A lysine on a loop of the target stands out at this site, held between two acidic side chains of the starting nanobody. The target is a cytochrome b5 heme-binding domain-containing protein from Selaginella moellendorffii.

Target sequence: MPPPKQRNKVPFEKGFSQMDWLKLTQSHPDLAGLKGRSNRRMIAMEEVKQHRKQDDAWTVLRGRVYNITPYLNFHPGGLDMLMKAAGKDCTSLFNKYHAWVNAEFLLERCLLGALEQ

Starting nanobody: QVQLQESGGGLVMTGGSLRLSCAVSGRTYIGYPTAWFRQAPGKEREFVSGMKAFTGSTYSADSVKDRFTISRDKTKNTVYLQMNSLKPEDTAVYYCAADRSALTRLLSDPSEYDYWGQGTQVTVSS

The predicted pose of the binder on its target:
Amino acid sequence: MPPPKQRNKVPFEKGFSQMDWLKLTQSHPDLAGLKGRSNRRMIAMEEVKQHRKQDDAWTVLRGRVYNITPYLNFHPGGLDMLMKAAGKDCTSLFNKYHAWVNAEFLLERCLLGALEQ
Amino acid sequence: QVQLQESGGGLVMTGGSLRLSCAVSGRTYIGYPTAWFRQAPGKEREFVSGMKAFTGSTYSADSVKDRFTISRDKTKNTVYLQMNSLKPEDTAVYYCAADRSALTRLLSDPSEYDYWGQGTQVTVSS
Repeated sequence: MPPPKQRNKVPFEKGFSQMDWLKLTQSHPDLAGLKGRSNRRMIAMEEVKQHRKQDDAWTVLRGRVYNITPYLNFHPGGLDMLMKAAGKDCTSLFNKYHAWVNAEFLLERCLLGALEQ
Repeated sequence: QVQLQESGGGLVMTGGSLRLSCAVSGRTYIGYPTAWFRQAPGKEREFVSGMKAFTGSTYSADSVKDRFTISRDKTKNTVYLQMNSLKPEDTAVYYCAADRSALTRLLSDPSEYDYWGQGTQVTVSS
């Protein structure tokens, strides 16, 4: 996760507020892009590393793999800062800068599986 | 349920312009990849232009990429296709489509799309 003090603030765009995100997580039929796959599968880090593009970005947070692509434009610190977590385990970085944010709640509909140890 | 309704078709002269609209009802379209397809009589449905969910990145078929532009108006839940420099070979029924999954593997593949409109006729005369 990018540091809050160094974020390049993006002007608020209609449809990308945190309230809009919450509404979307409650209504979208397949926000993670599972396309019928279970979100309980084990995923190798090698696979996670292949998902590093703005239109196809995954991250690992606390042992769980998330598709962060849908959230990129809703991230308050900006898309570029969140993209630094793409294809990586962001647990250490997230804990350092966002210790009291419940990311598991924000990303629950983006869950793809668990990291294979 | 997501429902799509196309409008804006009609008769236009070669070299003219037309803007098609696709109204998305029932849910905010931002999380649904969307695309325009067209089908001329006796031909298979072909991809025209598509837009990814969230990022809004666009892709257009080579035959139209310099002349057609897909866009969206988030405040009206509407996707547009601006068609310029129209040619007789653009004559077709144009369809709007949306994918129920936030991730479409290939925007140009009609099998990726779950929701389809009824279509709107575009006729380009000489």

Structures and binding changes alike come from a prediction model, not from measurement. Each design is compared with the parent, the best design so far. Residues are numbered sequentially along each chain, not by an antibody scheme.

## Design 1

Does Tyr29Ala make the nanobody bind better or worse than the parent?

Prediction: Better, and this becomes the parent. Neither tyrosine nor alanine at this CDR1 position keeps steady contact with the target, so the contacts do not explain the gain.

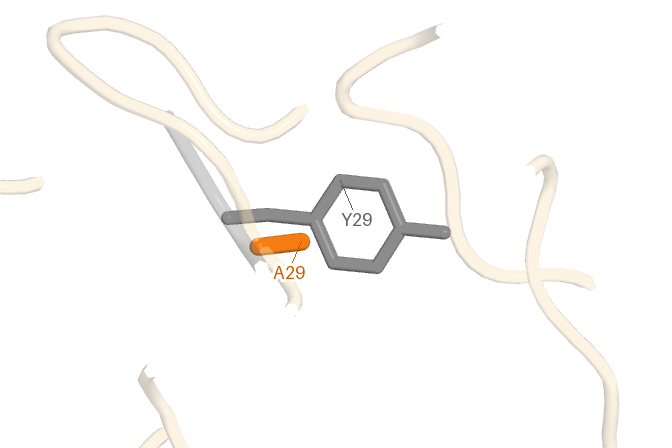
Tyr29Ala, with no target residue near enough to draw; close-ups show old side chains in gray, new ones in orange and target residues in blue. These views use one predicted model apiece and draw its polar contacts as dashes; some don't hold up in repeat predictions, and the text doesn't count them.

## Design 2

Is Arg100Tyr a favorable change for binding?

Prediction: No, unfavorable. In CDR3, Arg100 rests against target Pro29, while tyrosine touches both Pro29 and Asp30. The added contact may not make up for losing a positive charge near that aspartate.

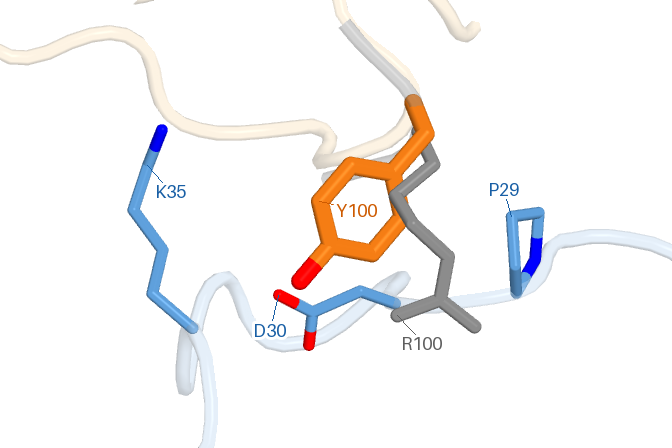
Arg100Tyr beside target Pro29, Asp30 and Lys35.

## Design 3

Should Ile30Leu + Lys52Arg + Asp99Ser + Ser101Glu be avoided?

Prediction: Yes, binding drops sharply, and the model cannot place the binder reliably. In the parent, Ile30 touches target Phe16, Lys52 and Asp99 form salt bridges with target Asp55 and Lys35, and Ser101 hydrogen-bonds to target Asp30. Losing a bridge and putting glutamate beside an aspartate are both plausible causes.

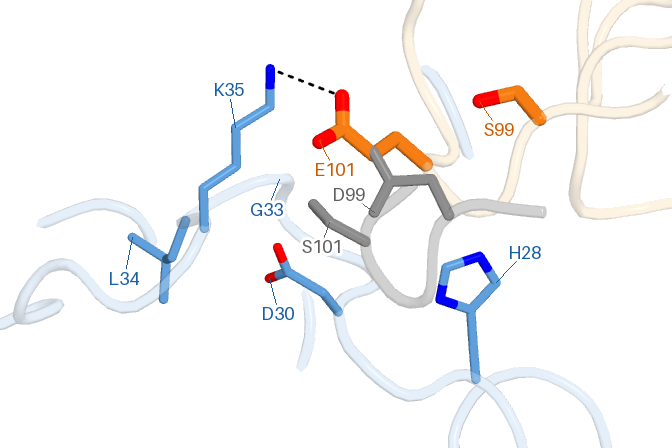
Ser101Glu and Asp99Ser near target Asp30 and Lys35.

## Design 4

Should I expect Gly31Asp + Phe54Trp to boost binding?

Prediction: No, expect a steep decline, with no dependable pose. The backbone of Gly31 in CDR1 hydrogen-bonds to target His28, and Phe54 in CDR2 nestles among target Leu24, Leu31, Pro70 and Phe74. This hydrophobic patch may tolerate neither a nearby charge nor a larger ring.

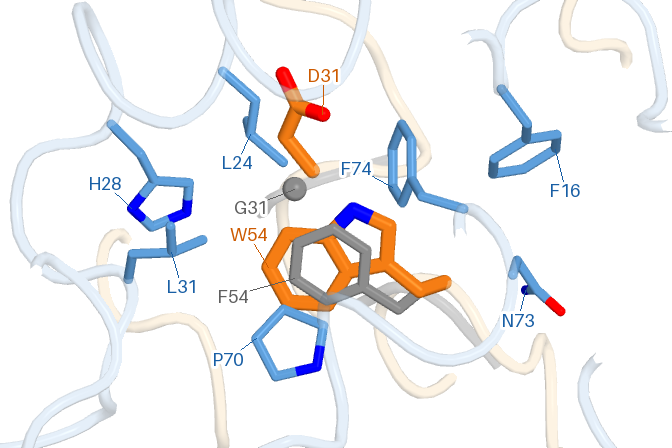
Phe54Trp and Gly31Asp among target Leu24, His28, Leu31, Pro70 and Phe74.

## Design 5

Does Arg105Trp improve recognition of the target?

Prediction: No, recognition worsens. Arg105 in CDR3 lies close to target Arg37, and tryptophan finds no lasting contact. Removing a like charge would ordinarily help, so the contacts leave this loss unexplained.

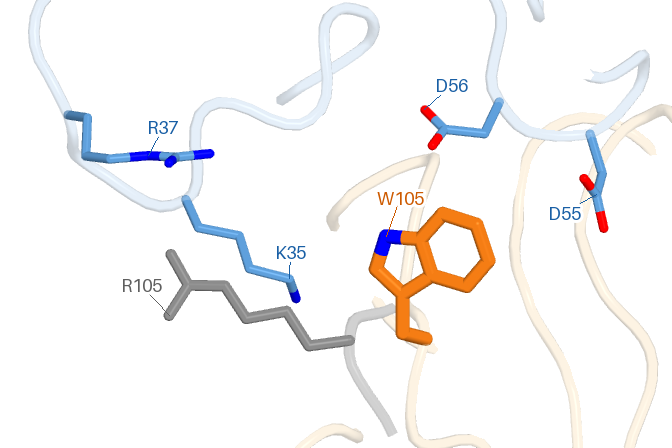
Arg105Trp near target Lys35, Arg37, Asp55 and Asp56.

## Design 6

Does Thr55Ser + Ser57Thr make a better or a worse binder?

Prediction: A better binder, and the new parent. In CDR2, Thr55 touches target Gln54 and Asp55, while serine keeps only Asp55. Ser57 just grazes that aspartate, but Thr57 hydrogen-bonds to it. The new bond is a likely source of the gain, though neither mutation is tested alone.

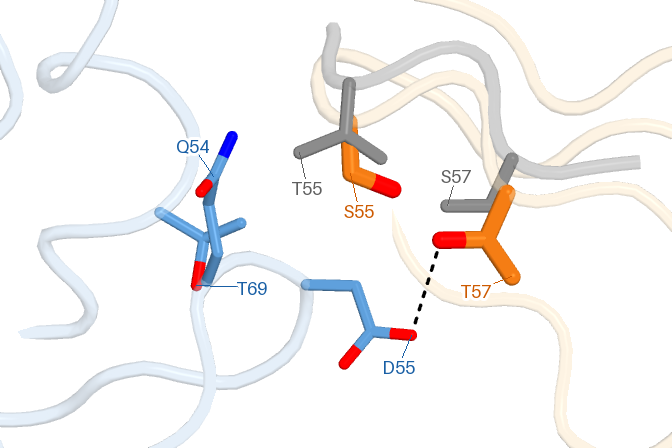
Thr55Ser and Ser57Thr beside target Gln54 and Asp55.

## Design 7

With Leu106Gly + Glu112Asp, does binding improve or drop?

Prediction: It drops. Both sit in CDR3, where position 106 has no steady target contact before or after. Glu112 forms a salt bridge with target Lys35, which the shorter aspartate hardly reaches. That may matter here, or glycine may loosen the loop.

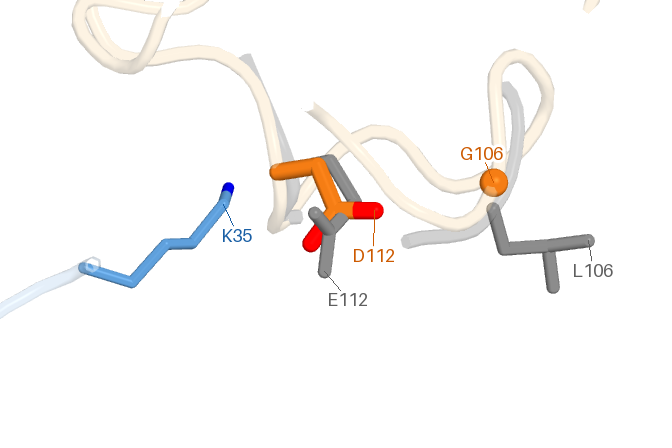
Glu112Asp and Leu106Gly with target Lys35.

## Design 8

Would Ile30Tyr + Ser55Asn + Arg100Trp + Ser101Asp be favorable?

Prediction: No, strongly unfavorable, and the binding position becomes uncertain. The parent's residues touch target Phe16, Asp55, Pro29 and Asp30, respectively. All are replaced by larger side chains, and an acid again replaces the hydroxyl that bonds to target Asp30. Crowding or repulsion could be responsible.

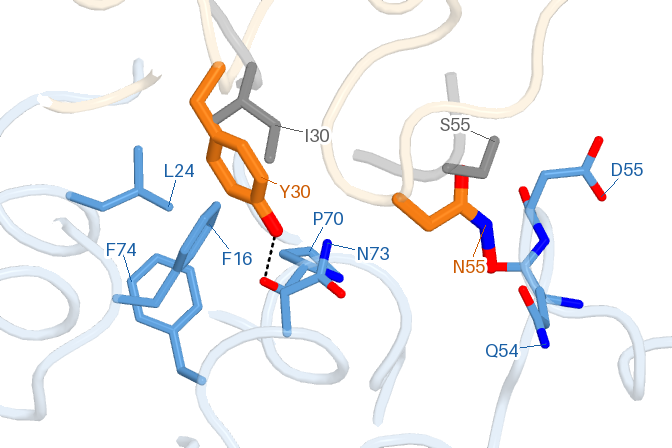
Ile30Tyr and Ser55Asn near target Phe16, Gln54 and Asp55.

## Design 9

Is Gly31Leu + Phe54Trp + Ser55Asn + Arg100Phe a combination to avoid?

Prediction: Yes, binding falls heavily, leaving no trustworthy pose. The mutations reach the parent's contacts with target His28, the Leu24 patch, Asp55 and Pro29. Phe54Trp and Ser55Asn have each appeared in another large loss, which makes them suspects without isolating either.

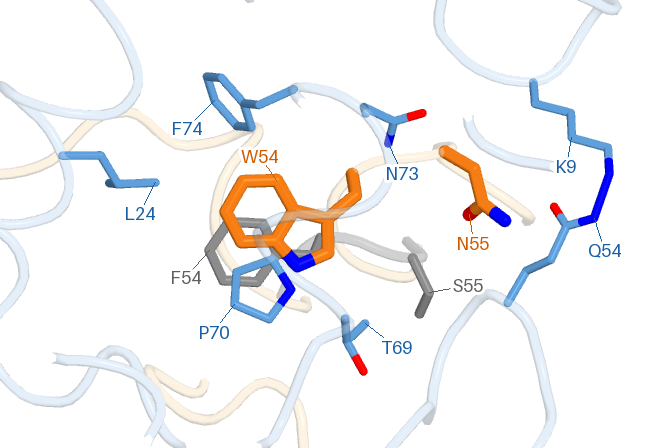
Phe54Trp and Ser55Asn near target Leu24, Gln54, Pro70 and Phe74.

## Design 10

Is a boost likely from Ile30Thr + Tyr32Arg + Asp99Ser + Tyr115His?

Prediction: No, expect a large decline and no settled placement. In the parent, Ile30 meets target Phe16, Tyr32 lies against target His28 and Pro29, and Tyr115 brushes that proline. Making this surface more polar while removing Asp99's bridge to target Lys35 may sacrifice too much at once.

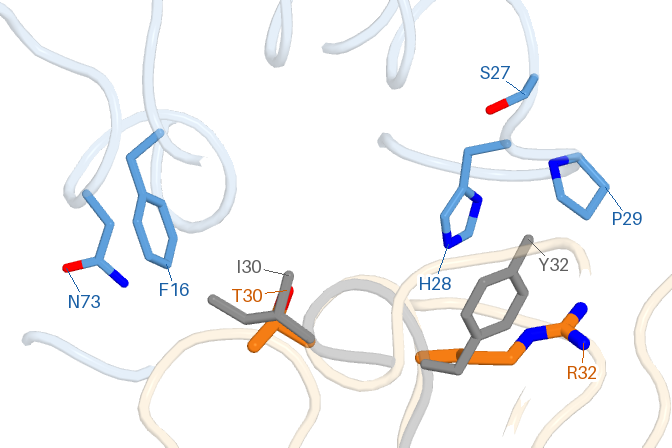
Tyr32Arg and Ile30Thr, laid onto the parent's pose, near target Phe16, His28 and Pro29.

## Design 11

Does Gly31Asn + Arg105Ser confer improved recognition?

Prediction: No, recognition is far worse, and the pose is unreliable. Gly31 bonds to target His28 through its backbone, and Arg105 neighbors target Arg37. Asparagine may suit the hydrophobic surroundings of position 31 poorly, but replacing Arg105 has already brought a loss by itself.

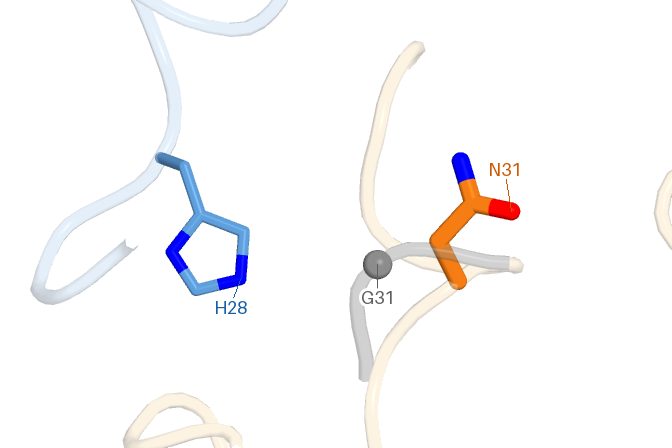
Gly31Asn, laid onto the parent's pose, beside target His28.

## Design 12

Is the binder better or worse with Ser55Thr + Thr57Ser + Ala102Gly + Glu112Asp?

Prediction: Much worse, with no convincing pose. The first two mutations undo design 6 at target Asp55, and the last shortens a partner of target Lys35. Ala102 in CDR3 shares a backbone hydrogen bond with target Asp30 and touches target Leu31. Glycine lacks its methyl group and may make that backbone less steady.

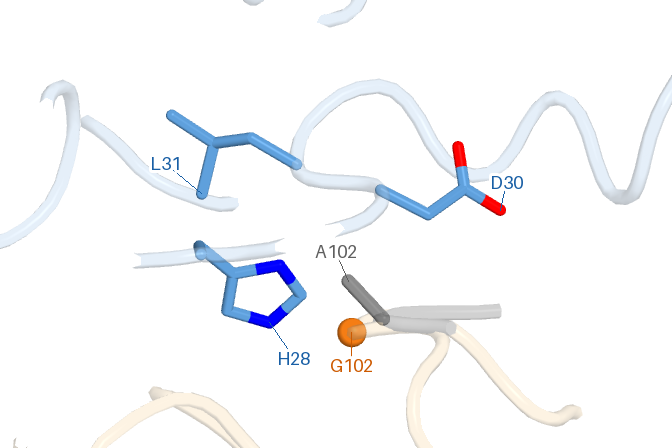
Ala102Gly near target His28, Asp30 and Leu31.

## Design 13

How does Tyr32Asn + Asp99Val + Leu103Tyr + Thr104Ile bind compared with the parent?

Prediction: Far worse, and the model finds no firm placement. The design removes the ring against target His28 and Pro29 and an acid paired with target Lys35. It also alters Leu103, which touches target Gly33 and bonds to Lys35 through its backbone, and Thr104, which skims that lysine. Disturbing so many of the lysine's neighbors may contribute.

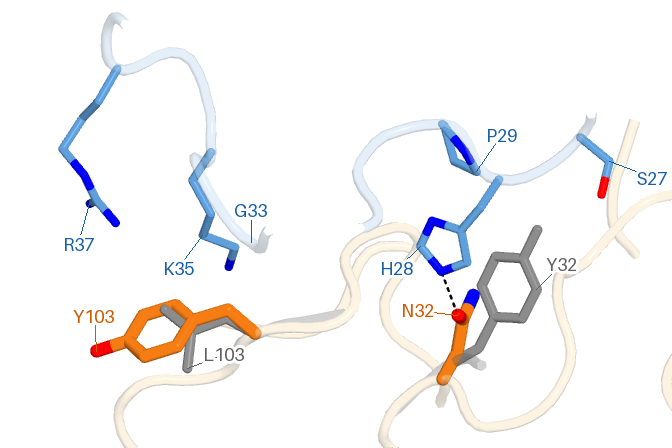
Leu103Tyr and Tyr32Asn near target His28, Pro29, Gly33 and Lys35.

## Design 14

Is Gly31Phe a favorable change?

Prediction: No, unfavorable. Phenylalanine keeps the backbone bond to target His28 and adds packing against target Leu24 and Phe74. Elsewhere, however, binder Arg27 loses touch with target Ser27, and binder Leu103 loses its backbone bond to target Lys35. The ring seems to fit locally at a cost to the rest of this interface.

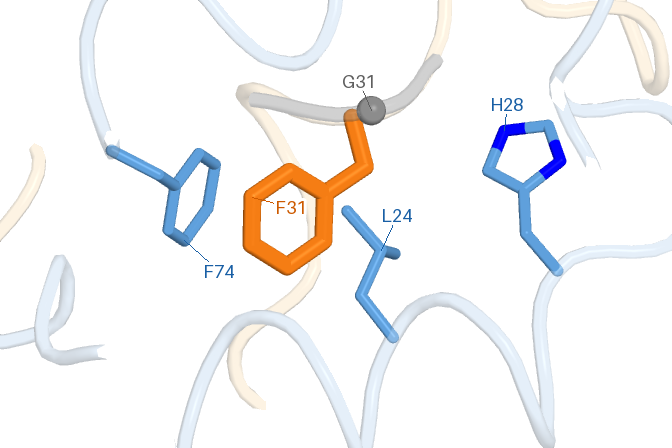
Gly31Phe among target Leu24, His28 and Phe74.

## Design 15

Should Arg27His + Gly31Gln + Tyr32Asn + Ser101Arg be avoided?

Prediction: Yes, binding drops steeply, and no pose is dependable. The CDR1 mutations alter the parent's contacts with target Ser27, His28 and Pro29. Arginine at 101 complements target Asp30 in charge, but may be too large for serine's place. No single mutation can be blamed.

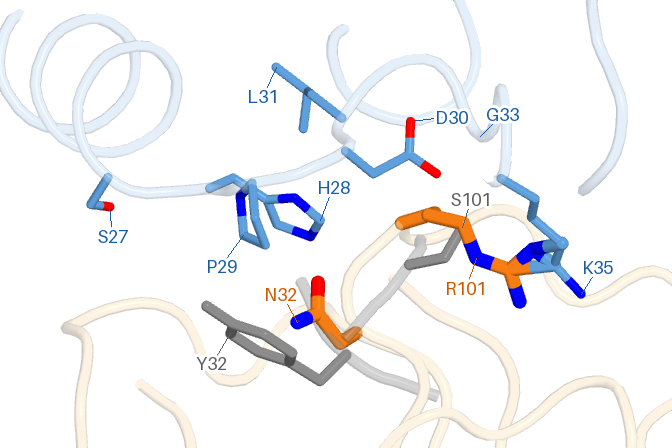
Ser101Arg and Tyr32Asn near target His28, Pro29, Asp30 and Lys35.

## Design 16

Should I expect Arg27Ser + Gly31Phe + Leu103Asn + Glu112Asp to boost binding?

Prediction: Yes, a boost is likely, and this becomes the parent. Phe31 again packs against target Leu24 and Phe74 and keeps its bond to His28. Binder Ser27 gives up arginine's contact, Asn103 only brushes target Gly33 and Lys35, and Asp112 trades the salt bridge for a backbone hydrogen bond with that lysine. Elsewhere, binder Thr104 gains packing and a hydrogen bond with target Asp56, and Thr57 packs against target Asp55.

The positions that lose contacts with Gly31Phe alone, 27 and 103, are both replaced here, which may help accommodate the ring. The gain belongs to the combination.

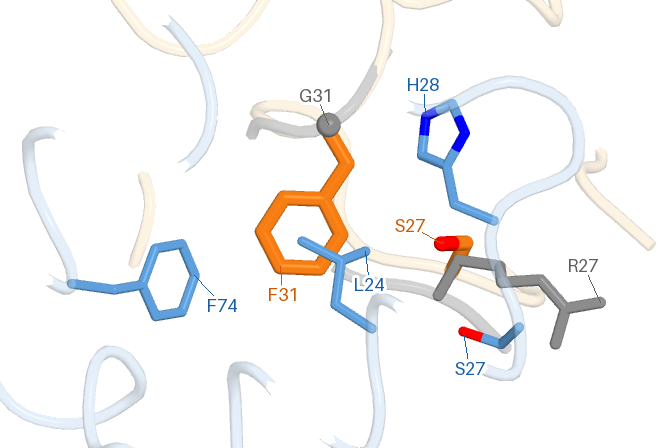
Gly31Phe and Arg27Ser near target Leu24, Ser27, His28 and Phe74.

## What the target wants

The best design overall is design 16, predicted to bind far better than the start, with a confidently modelled interface. It carries Arg27Ser + Tyr29Ala + Gly31Phe + Thr55Ser + Ser57Thr + Leu103Asn + Glu112Asp.

Final sequence: QVQLQESGGGLVMTGGSLRLSCAVSGSTAIFYPTAWFRQAPGKEREFVSGMKAFSGTTYSADSVKDRFTISRDKTKNTVYLQMNSLKPEDTAVYYCAADRSANTRLLSDPSDYDYWGQGTQVTVSS

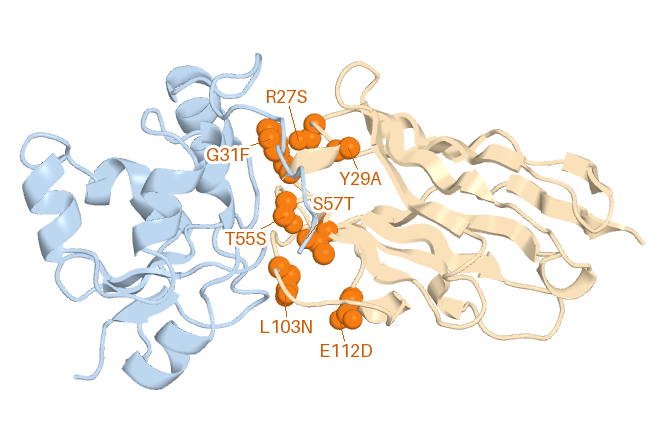
The final complex, with the target in pale blue, the binder in pale orange and side chains that differ from the start as orange spheres.

The predictions favor hydrophobic packing around target Leu24, supplied by binder Phe54 and, alongside its companion mutations, Phe31. Binder Ile30 covers target Phe16, while Tyr32 and Arg100 rest on target Pro29.

On the polar side, they favor small residues at target Asp30, namely binder Ser101 and Ala102, and an acid at binder position 99 facing target Lys35. Target Asp55 and Asp56 take a positive charge and small hydroxyl side chains from binder Lys52, Ser55, Thr57 and Thr104. Framework Lys74 pairs with target Glu13.

The predictions disfavor Arg100Tyr, Arg105Trp and Gly31Phe as lone mutations. With less certainty, since these appear only in combinations, they argue against tryptophan at 54, polar side chains at 31, large or charged ones at 101, and losing Tyr32 or Asp99.